# Mutational analysis of a minibinder against the immunity protein CdiI

The starting design is a helical minibinder of 69 residues that lays its first helix across CdiI, a ribonuclease toxin immunity protein from Burkholderiales. All structures here are models, and every stated effect on binding comes from calculation rather than experiment.

Target sequence: MAPMKSESTQKVDDHTVCTMTTLPFPVCGLDDPHWVVKSFLNYLYQQGALVRALDHITSRNGYAYNDEYCFFPDPSDPDPVYHFEGVAFGIEGTEEVVVTEDQCWCYVRHAANHYLQTTPSDAAVIADLLKRIDPASQL

Starting binder sequence: SEQKEEAIKQLRRKIIILRPLLRQGDPEAFPRLERLADIYRQGSDDPEFDEIAEIALAWAQAFIRSQNQ

This is the structural model for those sequences.
Amino acid sequence: MAPMKSESTQKVDDHTVCTMTTLPFPVCGLDDPHWVVKSFLNYLYQQGALVRALDHITSRNGYAYNDEYCFFPDPSDPDPVYHFEGVAFGIEGTEEVVVTEDQCWCYVRHAANHYLQTTPSDAAVIADLLKRIDPASQL
Amino acid sequence: SEQKEEAIKQLRRKIIILRPLLRQGDPEAFPRLERLADIYRQGSDDPEFDEIAEIALAWAQAFIRSQNQ
């Protein structure tokens, strides 16, 4: 007796591509020393805020979204919290990490390139943003 | 003390996030900063808290002036 089973019954795919495969970085455990940076960029991407955020970040203005943020050194500010080397990323009330500027740009490029895989029509916008952090442009 | 150092750290974290929010045009950023500064002016004997808040307010007021006038 051969079972004739219809496999053509399709439900809405609850594990759609947009929910499972779209993050710039794999979800990391807390033992990743840079999980704050990756979480921040993943969150911005999920919220549709990545391009706007990268505009501010590549201008060295920092960016904040809800309780997550990054900020840059400012030697001219009298508060010593701005007197450091690198780029600081944090979650208010929880964790803060400082990475080198080169590490920051490495993560930014990775997130931007991931964004382009899903939104290639923004290629010109992304190229303009990444030009700001090109080593040849920073002279 | 350790309690004071942690309180200063938490104050600075609350202030740090407000600078980019202000630049992003969040209308609540400046009122939040003013409220935070008022709390420390009225409720603290320690001038270090007041100084941290006043530096941040001065920056924010200068930024707002540069945007409007």

In the middle of helix 1, binder I16, I17, P20 and L21 cover a largely nonpolar patch that includes target Y63, A64, Y69, F71 and V81. On one side, binder R12 forms a salt bridge with target D79, and binder R19 pairs with target D74 and D77, all in one acidic loop. On the other, binder R23 and Q24 hydrogen-bond to the target backbone at N61 and A64, respectively. From helix 3, binder I55 rests on target P78.

Each step mutates the best design so far, called the parent sequence, and is compared with it.

## 1. R23K, I55M and F63Y

Set against the starting design, the variant with R23K, I55M and F63Y is predicted to bind more tightly. Binder K23 still lies against target N61 but lacks the arginine's hydrogen bond to its backbone. On helix 3, the longer, more flexible M55 reaches target D79 as well as P78, while binder position 63 has no lasting contact as either residue. Binder P20 also gains a contact with target G62.

The wider reach of methionine may help, although no mutation can be credited separately. All three are carried forward.

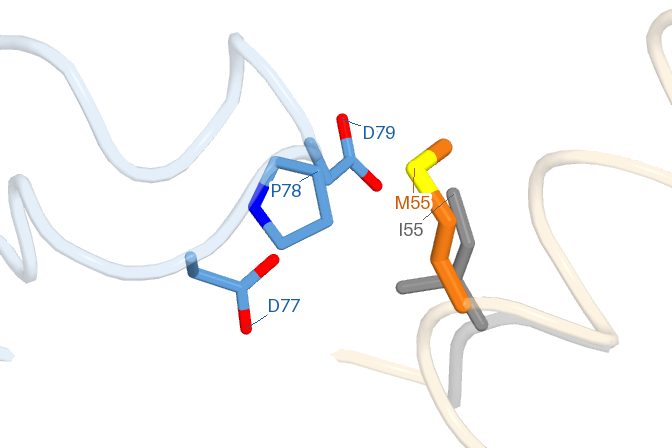
Binder mutation I55M, with the old side chain in gray, the new one in orange, and target D77, P78 and D79 in blue. Each close-up shows one of several predicted models, with close polar atoms joined by dashes; some don't hold up in repeat predictions, and the text doesn't count them.

## 2. P20A

With P20A, predicted affinity improves over the parent sequence. Alanine keeps the proline's contacts with target Y63 and A64 and gives up G62. Elsewhere, binder R13 gains a hydrogen bond and packing with target Y69 and a salt bridge with target E96, while binder R19 loses its bridge to target D74.

Proline cannot donate a backbone hydrogen bond, so alanine probably allows a more regular helix 1 while remaining small enough for the site. P20A joins the parent sequence.

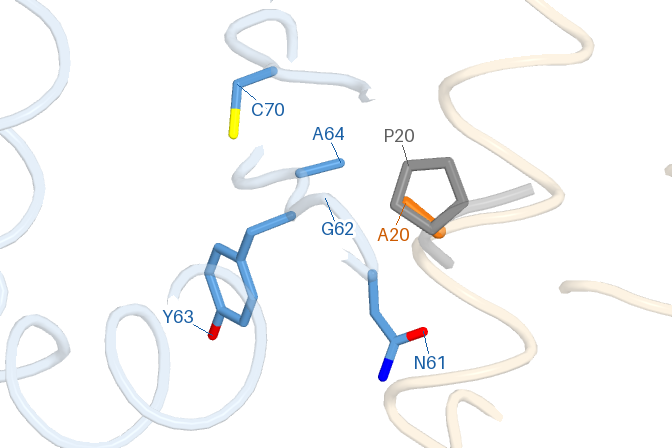
Binder mutation P20A beside target N61, G62, Y63 and A64.

## 3. R12Y

Once R12Y is made, the binder is expected to hold the target more loosely than the parent sequence does. Tyrosine still touches target V81, but the salt bridge with target D79 gives way to a hydrogen bond and packing. Farther along helix 1, binder I17 and A20 both lose contact with target A64. A neutral ring seems a poor substitute for a positive charge beside the acidic loop, and R12 stays.

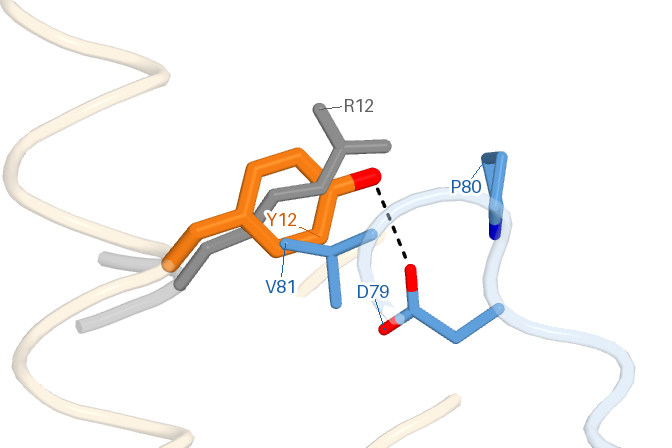
Binder mutation R12Y with target D79, P80 and V81.

## 4. S44T and A56G

The binder bearing S44T and A56G is predicted to engage the target more tightly than the parent sequence. Neither binder position, 44 in a loop or 56 in helix 3, makes a stable target contact before or after. Binder R19 does regain its salt bridge with target D74, which may reflect an adjustment of the fold, but direct contacts do not explain the gain. Both mutations are carried forward.

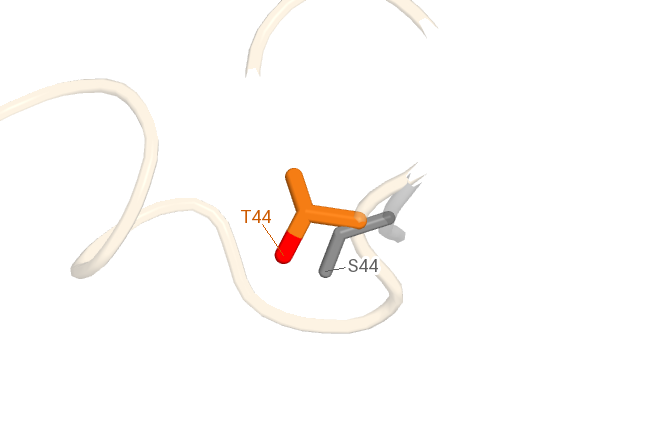
Binder mutation S44T, with no target residue near enough to be drawn.

## 5. M55E

For M55E, computed affinity is severely compromised. Methionine lies against target P78 and D79; glutamate keeps the P78 contact but brings a negative charge close to target D77 and D79. Binder R19 loses its bridge to target D74, and binder I16 trades target Y69 for V81. Repulsion from the acidic loop is the likely cause, and M55 is retained.

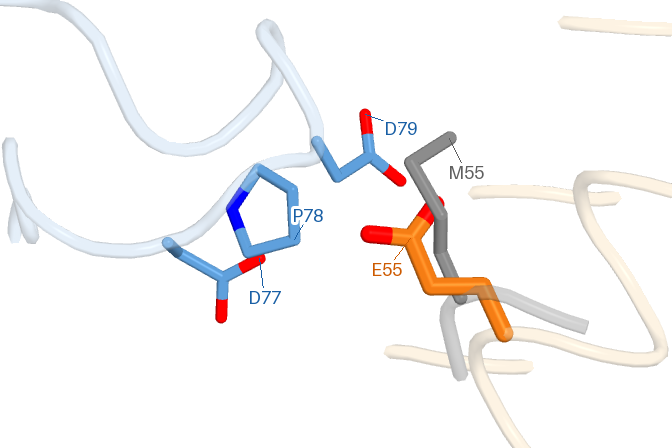
Binder mutation M55E next to target D77, P78 and D79.

## 6. R12K, R19G and K23G

Introducing R12K, R19G and K23G brings a steep decline in predicted binding. The variant cannot be placed reliably on the target, so its contacts are unknown.

In the parent sequence, binder R12 pairs with target D79, binder R19 with target D74, D77 and Y82, and binder K23 with target N61. Lysine preserves the charge at position 12, but the glycines remove the other two side chains and may also destabilize helix 1. None of these mutations is kept.

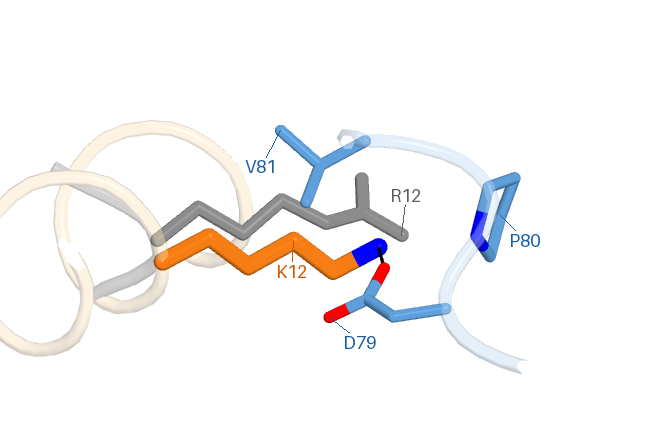
Binder mutation R12K with target D79, P80 and V81.

## 7. I16R, A20I and K23A

Compared with the parent sequence, the variant with I16R, A20I and K23A binds far more weakly in the model. Binder R16 still meets target Y69 and F71 and adds a salt bridge to E96, but loses the isoleucine's contact with target Y82. Binder I20 extends beyond target Y63 and A64 to Y69 and F71. Binder A23 gives up target N61 and only grazes H56, which binder Q24 no longer touches.

Placing a charge among aromatic rings, crowding position 20 or losing the lysine could each outweigh the added contacts. The parent sequence stands.

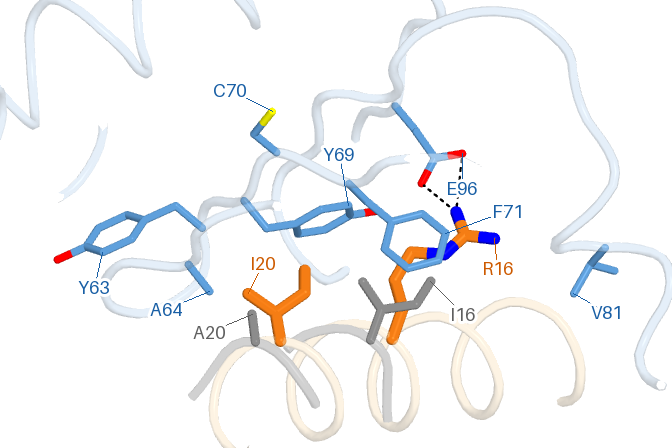
Binder mutations I16R and A20I among target Y63, A64, Y69, F71 and E96.

## 8. Q10R and R35I

With Q10R and R35I, predicted affinity stays at about the level of the parent sequence. Binder Q10, in helix 1, has no persistent target contact, and arginine there only brushes target E92. Binder position 35, in helix 2, stays off the interface with either side chain. Both sites appear peripheral, and the mutations are not adopted.

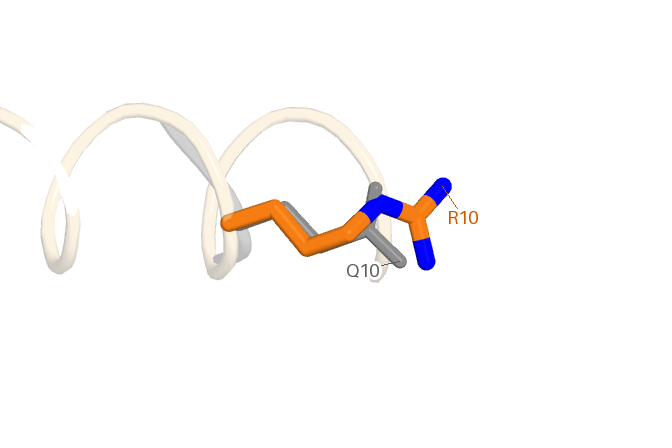
Binder mutation Q10R, with no target residue close enough to be shown.

## 9. I16T, K23I and Q24A

After I16T, K23I and Q24A, the binder is expected to grip the target much more loosely than the parent sequence does. No dependable bound arrangement emerges, so only the old contacts can guide interpretation.

Threonine offers less nonpolar surface where binder I16 meets target Y69, F71 and Y82. The other mutations remove the side chains that hydrogen-bond to target N61 and the backbone of target A64. The middle and end of helix 1 are probably weakened together, and the variant is dropped.

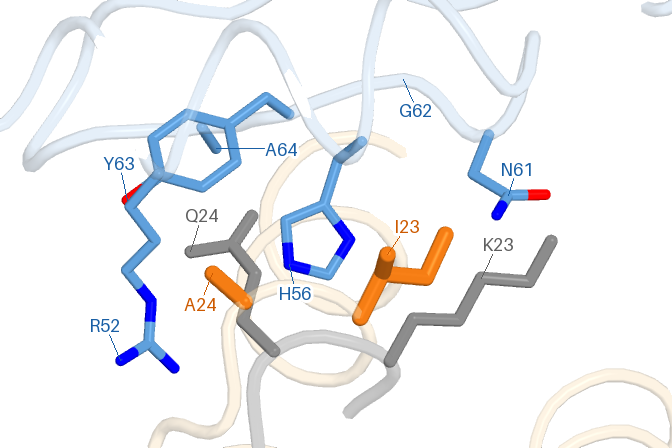
Binder mutations Q24A and K23I near target R52, H56, N61, Y63 and A64.

## 10. Q24E

Bearing Q24E, the binder is predicted to engage the target far less tightly than the parent sequence. Yet glutamate keeps the same contacts: its backbone hydrogen-bonds to target R52, and it lies against target H56 and Y63 and bonds to the backbone of target A64.

The contacts therefore do not explain the loss. One possibility is that a carboxylate costs more than a neutral amide to withdraw from water, especially against an acidic target. Q24 stays.

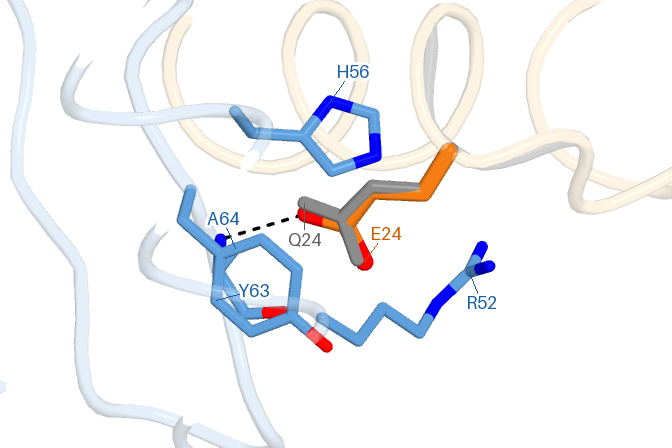
Binder mutation Q24E with target R52, H56, Y63 and A64.

## 11. K23E and M55S

Modelled affinity for the combination of K23E and M55S is heavily compromised. Binder E23 remains against target N61 but exchanges the lysine's hydrogen bond to it for one to the backbone of target G62. Binder S55 hydrogen-bonds to target D77 and forfeits the methionine's packing against target P78 and D79.

The new hydrogen bonds apparently cannot offset the charge reversal, the lost packing, or both. Neither mutation is kept.

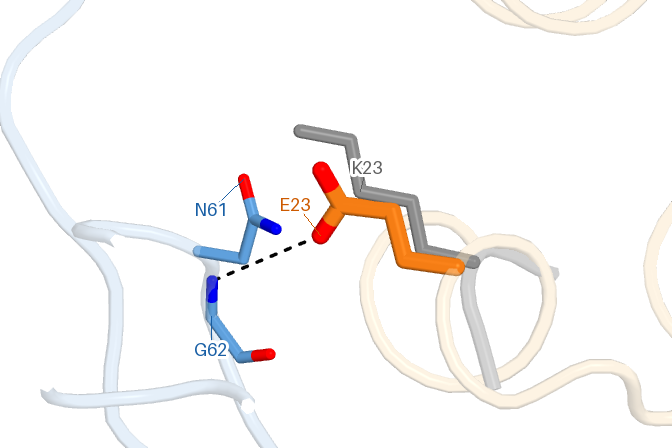
Binder mutation K23E beside target N61 and G62.

## 12. I16W

Introducing I16W produces a large drop in predicted binding. Isoleucine sits against target Y69, F71 and Y82. Tryptophan keeps the latter two, leaves Y69, reaches target F84 and adds a hydrogen bond to Y82.

Contacts are also lost elsewhere: binder A20 with target Y63, binder K23 with target N61, and binder M55 with target P78. This suggests that the bulky ring shifts the binder out of its fit. I16 is retained.

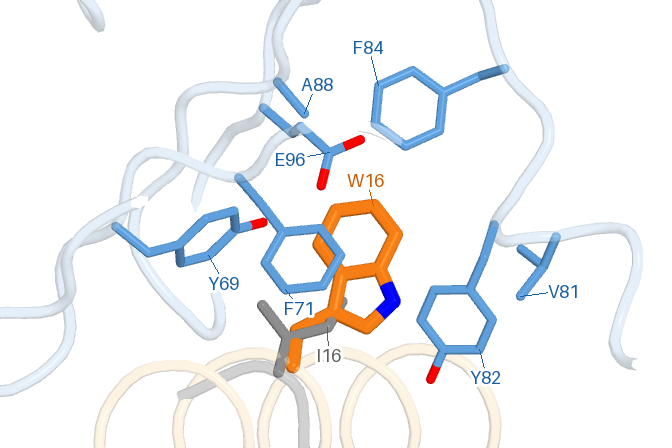
Binder mutation I16W among target Y69, F71, V81, Y82 and F84.

## 13. K23R and Q24K

Relative to the parent sequence, the variant with K23R and Q24K is computed to bind more weakly. Binder R23 touches target N61 without the lysine's hydrogen bond. Binder K24 preserves the contacts with target R52, Y63 and A64 but leaves H56. In addition, binder I16 loses target Y69, and binder R19 loses target D74.

The longer side chains may seat helix 1 less well, though their effects cannot be separated. The parent sequence is unchanged.

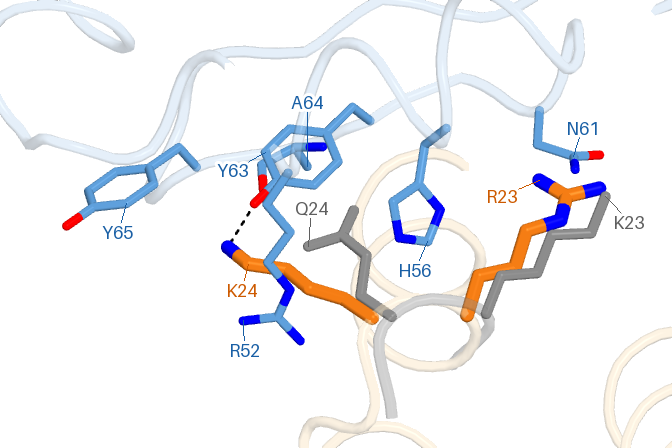
Binder mutations Q24K and K23R with target R52, H56, N61, Y63 and A64.

## 14. L21Y

With L21Y, the predicted affinity of the parent sequence is essentially retained. Like leucine, tyrosine rests on target A64, and it adds a hydrogen bond to the backbone of target N66. This helix 1 site seems to have room for a ring, but the new bond may do little more than replace one to water. L21 remains in place.

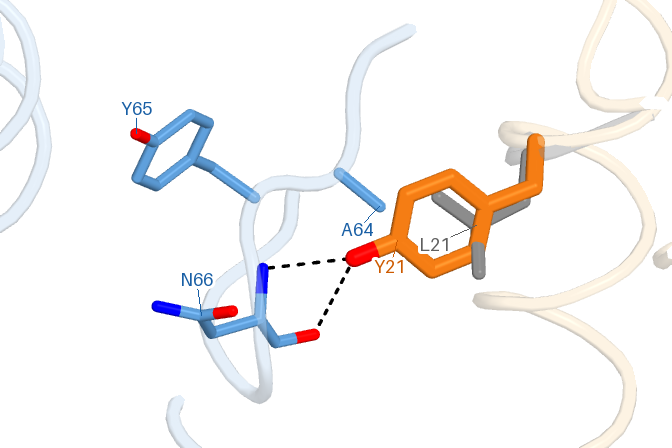
Binder mutation L21Y alongside target A64, Y65 and N66.

## 15. K14N and I17Y

Once K14N and I17Y are made, the binder is expected to hold the target far more loosely than the parent sequence does. Binder K14 forms a salt bridge with target E92, whereas asparagine finds no regular partner. Binder Y17 keeps the isoleucine's contacts with target A64 and Y69 but moves from target E92 to N66, bonding to its backbone. Binder Q24 gains packing against target A64.

Both mutated helix 1 positions thus let go of target E92, which plausibly underlies the loss. The pair is discarded.

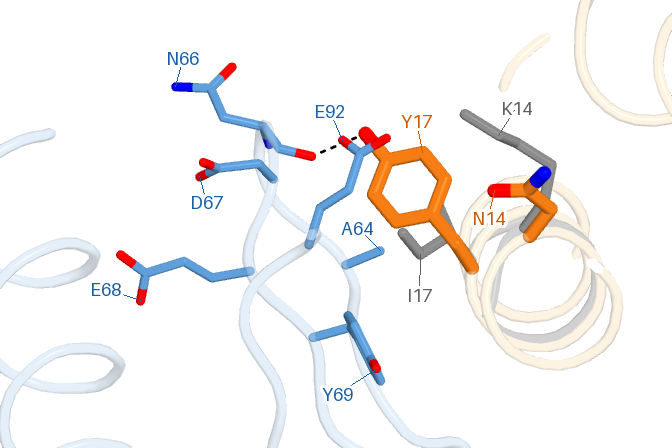
Binder mutations I17Y and K14N near target A64, N66, Y69 and E92.

## 16. I52K

The binder carrying I52K is predicted to engage the target much less tightly than the parent sequence. Binder I52, in helix 3, only skims target D79, and lysine makes similarly marginal contact with target D79 and P80. Binder R19 loses its bridge to target D74.

These changes hardly account for so large an effect. Isoleucine may instead support the binder's own helix packing, and it is kept.

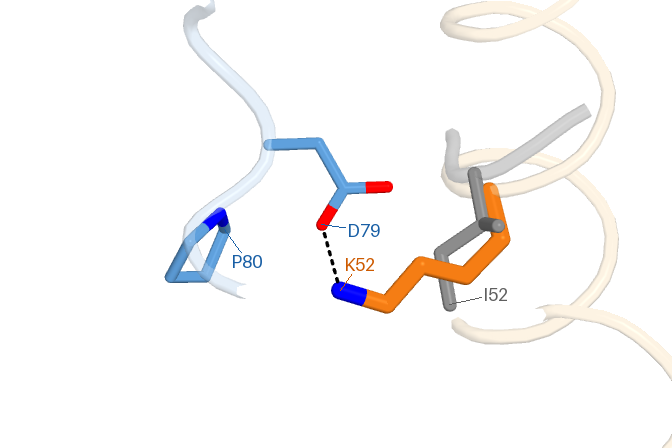
Binder mutation I52K with target D79 and P80.

## 17. R19E

Predicted affinity with R19E is sharply reduced. Glutamate keeps a hydrogen bond to target Y82 but loses the arginine's packing against that ring and its salt bridges with target D74 and D77. Binder I16 shifts from target Y69 to V81, and binder Q24 leaves target H56. The reversal most likely turns attraction to the acidic loop into repulsion, and R19 stays.

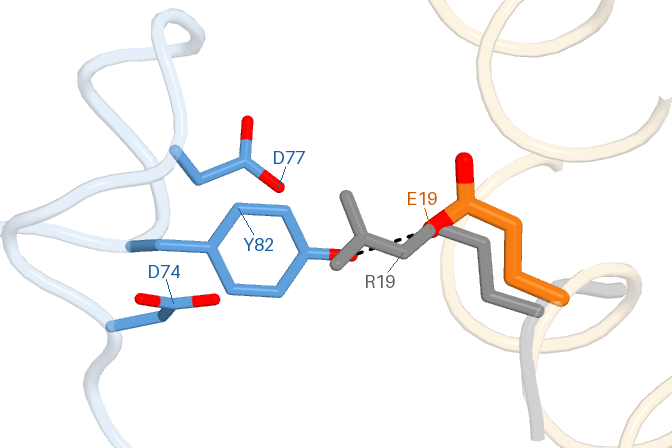
Binder mutation R19E with target D74, D77 and Y82.

## 18. L21W and Q24I

Introducing L21W and Q24I gives a large decline in modelled binding. Binder W21 rests on target A64, as leucine does. Binder I24 keeps its backbone bond to target R52 and its packing against target H56 and Y63, but lacks the glutamine's hydrogen bond to the backbone of target A64. Binder K23 also loses its hydrogen bond to target N61.

Since position 21 tolerates tyrosine, Q24I is the likelier cause, although the larger tryptophan may contribute. Neither is adopted.

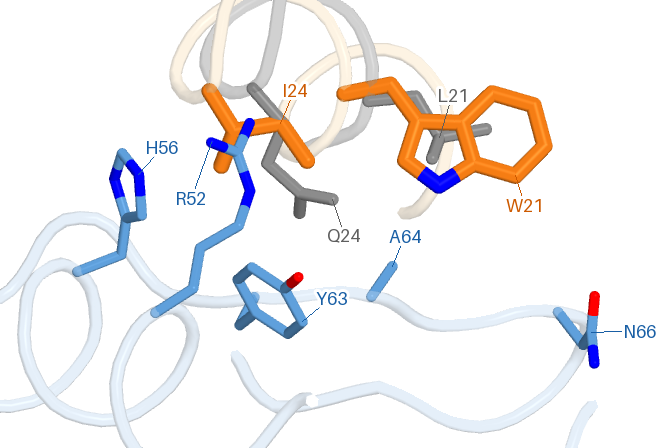
Binder mutations Q24I and L21W beside target R52, H56, Y63, A64 and N66.

## 19. R13Q and I17K

The variant with R13Q and I17K and the parent sequence are predicted to bind about equally well. In the current parent sequence, binder R13 only brushes target Y69 and the stretch from G93 to E96. Glutamine hydrogen-bonds to target Y69 and the G93 backbone and lies against E92.

Binder K17 preserves the isoleucine's packing with target A64, Y69 and E92, adding a salt bridge to E92 and a hydrogen bond to the backbone of target N66. The cost of removing water from these polar groups may cancel the gains. The mutations are not carried forward.

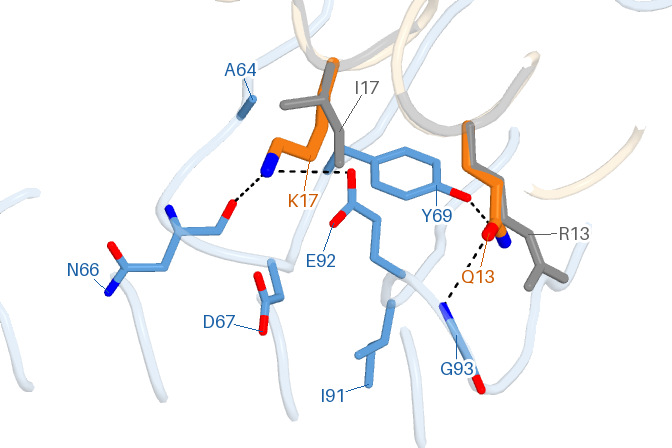
Binder mutations I17K and R13Q with target A64, N66, Y69, E92 and G93.

## The resulting design and what CdiI favors

The best design is the one reached in step 4. It carries P20A, R23K, S44T, I55M, A56G and F63Y, has a confidently modelled interface, and is predicted to bind far more tightly than the starting design.

Final binder sequence: SEQKEEAIKQLRRKIIILRALLKQGDPEAFPRLERLADIYRQGTDDPEFDEIAEMGLAWAQAYIRSQNQ

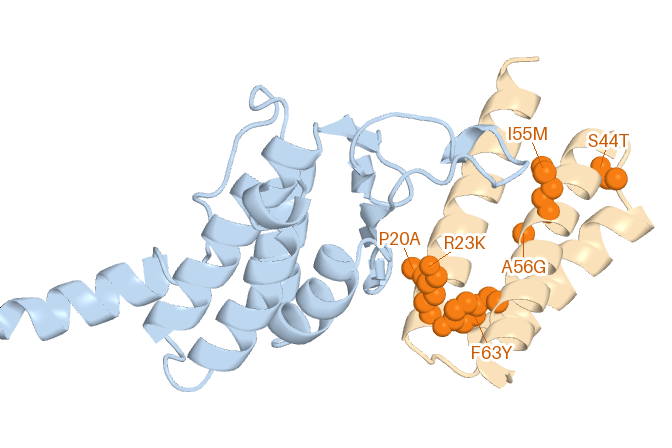
The whole final complex, with the target in pale blue, the binder in pale orange, and side chains that differ from the start as orange spheres.

The predictions favor a helix with a compact nonpolar center flanked by positive charge. Binder I16 suits the aromatic patch of target Y69, F71 and Y82, and alanine is preferred to proline at binder position 20, over target Y63 and A64. Arginines at binder positions 12 and 19 complement the target's acidic loop, with methionine at binder position 55 covering target P78 and D79. Binder position 24 favors neutral glutamine, and position 52 isoleucine over lysine. Binder K14 and K23 also appear useful, though they change only alongside other residues.

There is some latitude at the edges, where L21Y, Q10R with R35I, and R13Q with I17K leave predicted binding about the same. The predictions argue against glutamate at binder positions 19, 24 and 55, tryptophan at 16, and stripping several contact side chains from helix 1 at once. They give little reason to trade a well-fitted side chain or a complementary charge for an extra hydrogen bond.